# Designing a nanobody against an aryl-sulfate sulfotransferase

The target, an aryl-sulfate sulfotransferase from Alphaproteobacteria (possibly just one domain): MTLRRHSLTLDGHRTSVAIEDEFWEEIRRIARERGCSVARLVAQVDEARTRDDPPPSLSSALRLFVLAEIKACAAR

The starting nanobody, numbered sequentially along its chain: EVQLVESGGGLVQTGDSLRLSCAASGSNGSILFSAWFRQAPGKQRELVARVFLGSLIYYADFAKVRFTISRDTAKQTVYLQMSSLRPEDTAVYYCAVIVKLQLYWGQGTQVTVSS

This is the structural model for those sequences.
Amino acid sequence: MTLRRHSLTLDGHRTSVAIEDEFWEEIRRIARERGCSVARLVAQVDEARTRDDPPPSLSSALRLFVLAEIKACAAR
Amino acid sequence: EVQLVESGGGLVQTGDSLRLSCAASGSNGSILFSAWFRQAPGKQRELVARVFLGSLIYYADFAKVRFTISRDTAKQTVYLQMSSLRPEDTAVYYCAVIVKLQLYWGQGTQVTVSS
């Protein structure tokens, strides 16, 4: 299992996210389900994480987002 | 240990509005995720709405026009504002949260919508 860098444009800035492929594939699936681009979904998670003090890194917030989504789906 | 207490359910008429509340207590941990589920008689439980980190919100298709989820961090309370209620919305509504990677459930509050 290897971290891979994924380049995105967020709010007009180039950024990259290092995250395991398994998590990235879930992020792509969730974006499709929500009818939005991956970049938009990542921007939403990025915005949400900045409300914490201290904020988690973007990669950490994305992993936690995937985890929460999976737990919520399994609870049905 | 986290405890969740739902309130605000009841019997209402078609077209009415209702606000459900879910008060969380008993934990020092941050709430990662909050959600409302519902279960109608004879049906499987279904997700209504959810909030990640207090601000990233997603609704089930049936809910996205008529229902609003929100959080009051100071009161550790999650709300579901329901408007334009229909008989099909009749269900037990459950609050759920994730704290320290554990999923906790409330006991549910009954919402009944009559013609």

All structures and effects here are computed predictions, not measurements.

## The CDR2 loop

What consequence does G54R have for binding?

Result: Binding is predicted to become stronger. The binder's Gly54 makes no steady contact, whereas arginine forms a salt bridge with the target's Asp52 and a hydrogen bond to the backbone of its Arg51. This design becomes the parent sequence.

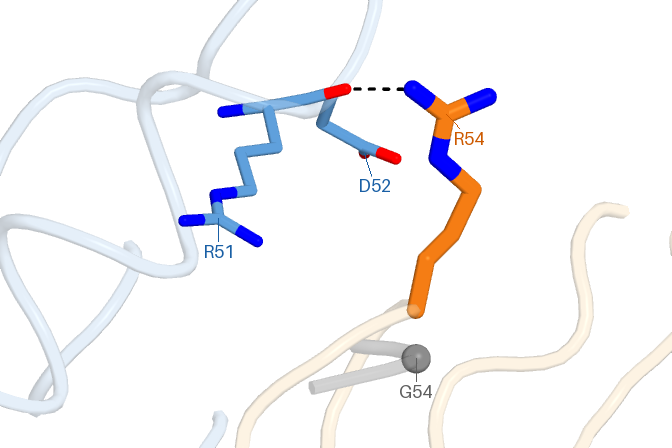
G54R beside the target's Arg51 and Asp52, with the old side chain gray, the new one orange and target residues blue. In every panel, a dashed line is a polar contact in that particular model; a bond that most other predictions lack is treated as absent in the text.

Does S55A push affinity up or down?

Result: Down, and sharply, in the prediction. The binder's Ser55 only grazes the target's Ala48 and Arg51. Alanine rests against Ala48, and the binder's Arg54 settles against Arg51, so the contacts don't explain the drop. The missing hydroxyl may matter. Serine stays.

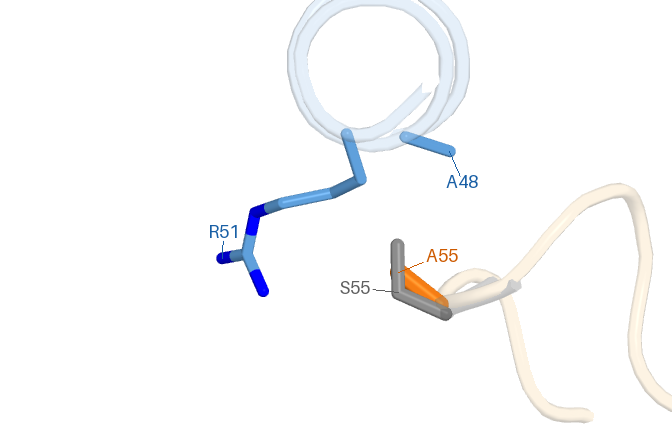
S55A with the target's Ala48 and Arg51.

Is R54E likely to make the binder stickier?

Result: No, likely less sticky. Glutamate gives up arginine's salt bridge and hydrogen bond and puts a negative charge near the target's Asp52, which presumably repels it. The parent sequence keeps Arg54.

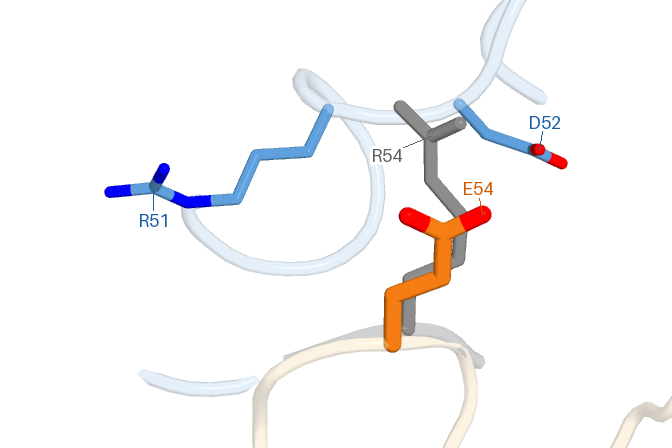
R54E with the target's Arg51 and Asp52.

Does S55T render the binder less effective?

Result: No, it is predicted to bind more effectively. Like serine, threonine just brushes the target's Ala48 and Arg51, so no new contact accounts for the gain. It keeps the hydroxyl and adds a branch that might steady the loop. Thr55 joins Arg54 in the parent sequence.

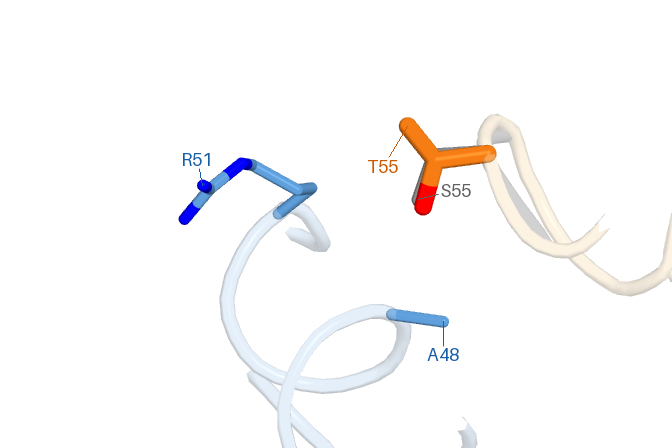
S55T with the target's Ala48 and Arg51.

How does L56V change binding?

Result: It greatly erodes predicted binding. The binder's Leu56 lies against the target's Gln44, Val45 and Phe65, and the shorter valine no longer reaches Phe65. The binder's Leu53 also loses the target's Arg49. Binder Arg54 gains packing on target Arg51, and binder Thr55 a hydrogen bond to target Glu47, but these apparently cannot compensate. Leucine stays.

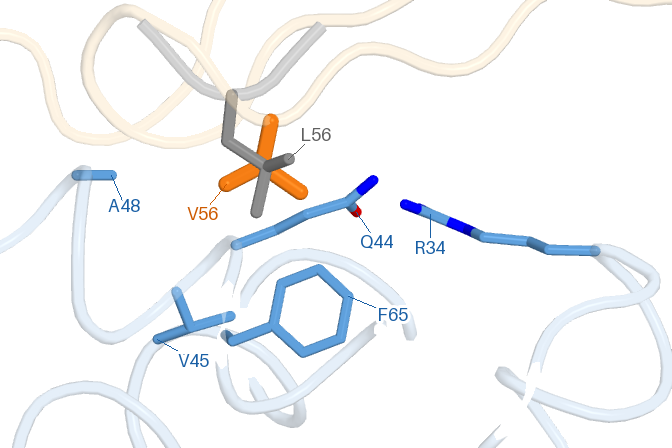
L56V with the target's Arg34, Gln44, Val45, Ala48 and Phe65.

Does Y58W help, hurt or make no difference?

Result: It is predicted to be roughly neutral. Either ring lies against the target's Arg34, as aromatic faces often do with arginine. The binder's Arg54 loses its hydrogen bond at little apparent net cost. The parent sequence retains Tyr58.

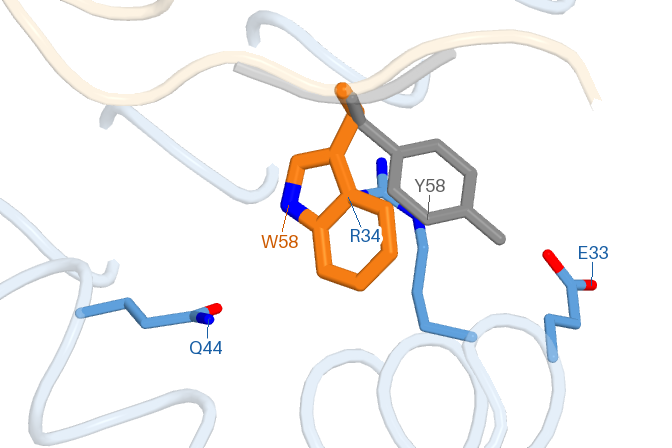
Y58W with the target's Glu33, Arg34 and Gln44.

What does F52V do to binding?

Result: Binding is predicted to become much weaker. The binder's Phe52 covers a hydrophobic patch formed by the target's Leu64, Phe65 and Ala68. With valine, the binder cannot be placed reliably on the target, suggesting that the ring is an anchor. Phe52 stays.

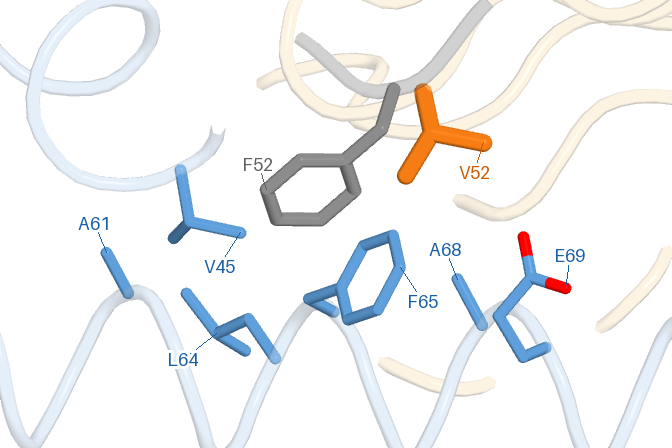
F52V with the target's Val45, Ala61, Leu64, Phe65, Ala68 and Glu69.

## The CDR1 loop

Which way does F33N move affinity?

Result: Far down, according to the prediction. The binder's Phe33 sits on the target's Ala68 and Ala72, whose small side chains leave room for a ring. Asparagine yields no dependable complex, probably because a short polar group covers this nonpolar surface poorly. The change is dropped.

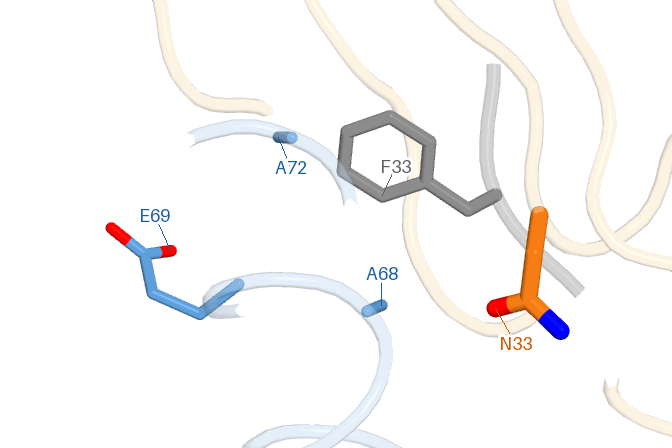
F33N with the target's Ala68, Glu69 and Ala72.

Is the binder likely to be stickier with L32Y?

Result: Yes, likely stickier. Tyrosine meets the target's Leu64 just as leucine does, perhaps with a broader face. Elsewhere, the binder's framework Arg45 gains a hydrogen bond to the backbone of the target's Ala75. Meanwhile, binder Phe52 loses target Ala68, binder Leu101 loses target Leu67, and binder Arg54 loses its hydrogen bond. With so much shifting, the source of the gain is uncertain. Tyr32 enters the parent sequence.

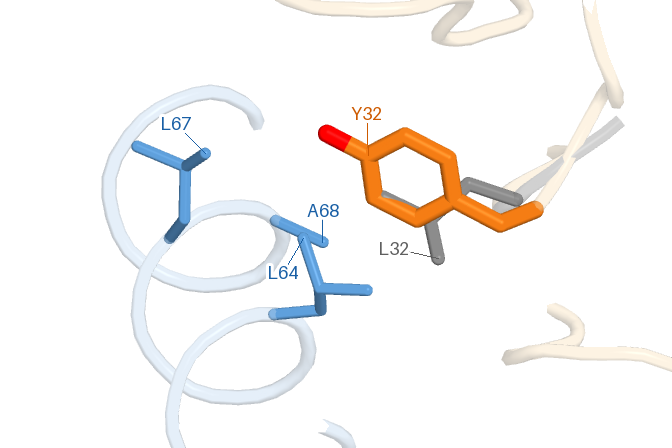
L32Y with the target's Leu64, Leu67 and Ala68.

## Contacts across the three loops

Does L101P make the nanobody a less effective binder?

Result: Yes, far less effective in the prediction. Leucine and proline at this CDR3 position both make a backbone hydrogen bond to the target's Lys71, but the binder's Arg45 loses its bond to the target's Ala75. Proline's rigid ring may reshape the loop and shift the binder. Leu101 stays.

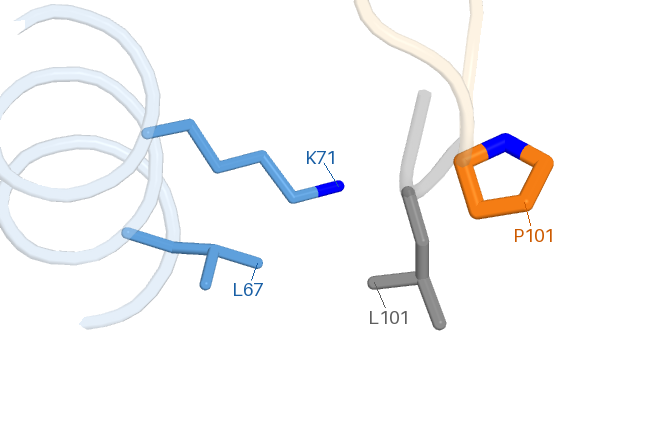
L101P with the target's Leu67 and Lys71.

How does Y58P alter binding?

Result: It severely erodes predicted binding. The binder's Tyr58 leans on the target's Arg34, while proline gives no trustworthy binding arrangement. Since tryptophan is tolerated, the cause could be the lost aromatic face, a distorted backbone, or both. Tyrosine stays.

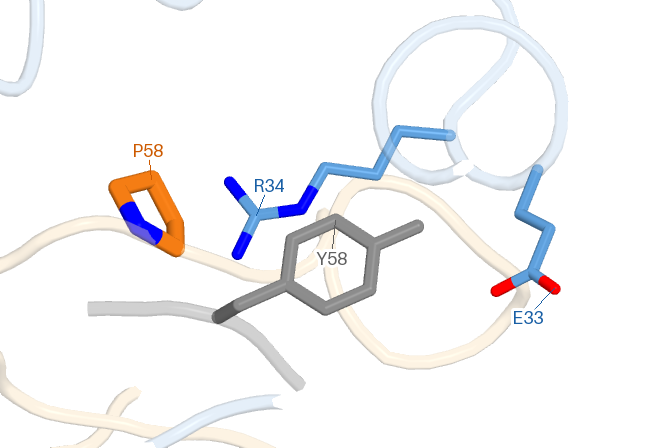
Y58P with the target's Glu33 and Arg34.

How would you rate T55V: helpful, harmful or neutral?

Result: It is predicted to hurt. In the current parent sequence, Thr55 rests against the target's Arg51. Valine keeps that contact and adds the target's Ala48, yet fares worse. It has nearly threonine's shape but no hydroxyl, so, together with the alanine design, it suggests a preference for that polar group. Thr55 stays.

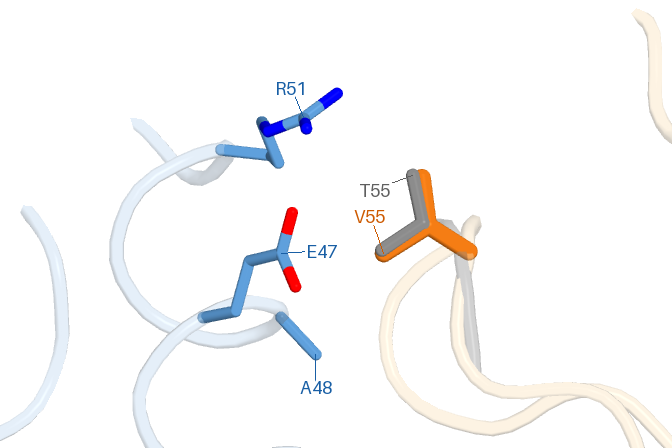
T55V with the target's Glu47, Ala48 and Arg51.

What follows for binding from F33W?

Result: Binding is predicted to become weaker. Tryptophan touches the target's Ala68 and Ala72 as phenylalanine does, so the contacts offer no explanation. The larger ring may simply fit less neatly. The parent sequence keeps Phe33.

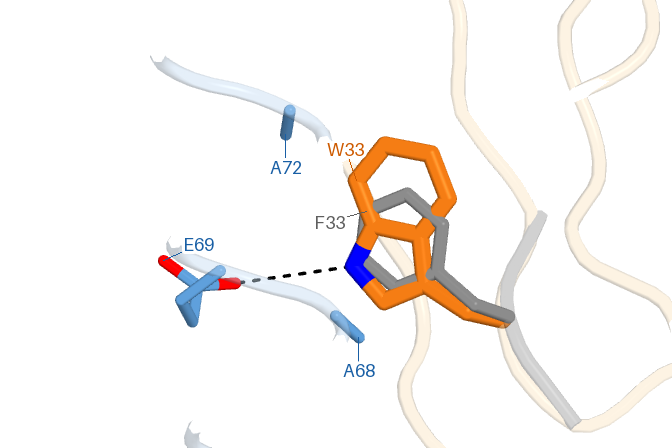
F33W with the target's Ala68, Glu69 and Ala72.

Does L103F raise or lower affinity?

Result: Neither, the prediction suggests. The binder's Leu103, in CDR3, only skims the target's Lys71 and Ala75. Phenylalanine lies against both and reaches Ala72 too, but extra contact here seems to add little. The change is not carried forward.

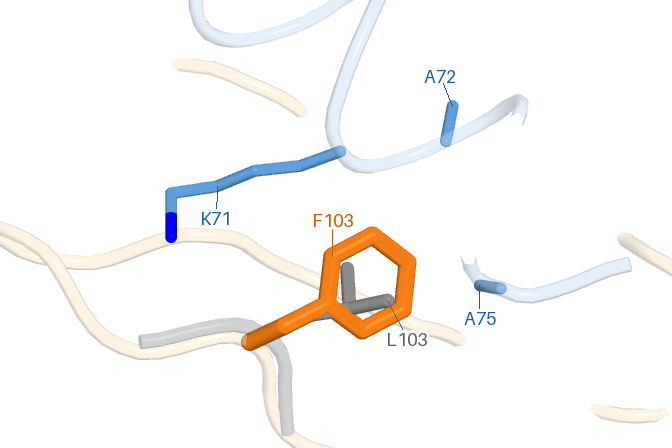
L103F with the target's Lys71, Ala72 and Ala75.

Would F33R make the binder stickier?

Result: No, likely far less sticky. The binder's ring on the target's Ala68 and Ala72 gives way to a flexible, charged chain, and no convincing complex emerges. Although the target's Glu69 is nearby, this spot appears to call for a nonpolar face. Phe33 stays.

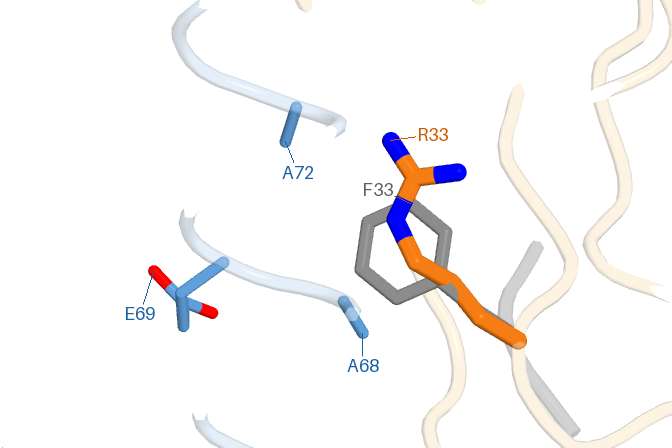
F33R with the target's Ala68, Glu69 and Ala72.

Is the binder less effective with L53Y?

Result: Yes, it is predicted to bind less effectively. Tyrosine keeps leucine's contacts with the target's Ala48 and Arg49 and extends to its Asp52 and Pro56, while binder Leu47 picks up target Arg76. However, the binder's Arg54 loses its salt bridge to Asp52, which plausibly outweighs the added packing. Leu53 stays.

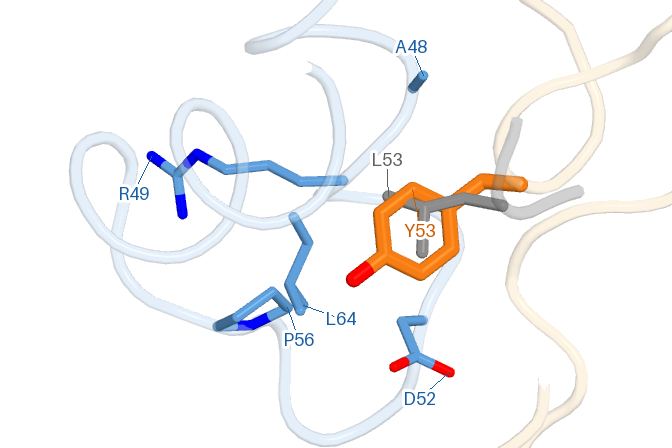
L53Y with the target's Ala48, Arg49, Asp52, Pro56 and Leu64.

## The whole interface

The best design carries L32Y+G54R+S55T. It is predicted to bind far better than the starting nanobody, with a confidently modelled interface.

Its sequence: EVQLVESGGGLVQTGDSLRLSCAASGSNGSIYFSAWFRQAPGKQRELVARVFLRTLIYYADFAKVRFTISRDTAKQTVYLQMSSLRPEDTAVYYCAVIVKLQLYWGQGTQVTVSS

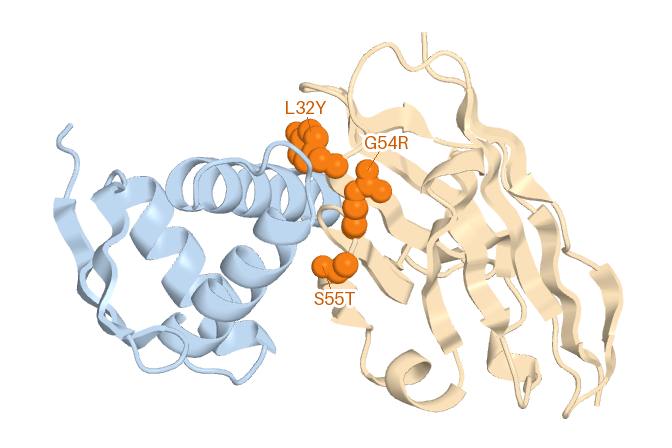
The final complex, with the target pale blue, the binder pale orange and side chains that differ from the start as orange spheres.

The predictions favor a binder that covers the target's nonpolar helical surface with well-sized side chains: Phe33 on the target's Ala68 and Ala72, Phe52 on its Leu64 and Phe65, Tyr32 on its Leu64, and Leu56 reaching its Phe65. Binder position 58 suits an aromatic ring, tyrosine or tryptophan, against the target's Arg34.

Near the target's loop, they favor a positive charge at binder position 54 to pair with Asp52, flanked by leucine at 53 and a small hydroxyl-bearing residue at 55, preferably threonine. The binder's Arg50 also forms a salt bridge with the target's Glu69, and its Ile98, Phe37 and Trp105 add packing, though none of these is tested by a change.

In the binder, the predictions argue against shrinking 52 or 56, polar or oversized side chains at 33, a negative charge at 54, losing the hydroxyl at 55, and proline at 58 or 101. More contact alone is no guide: a larger ring brings no predicted gain at 103, and at 53 it costs the neighboring salt bridge.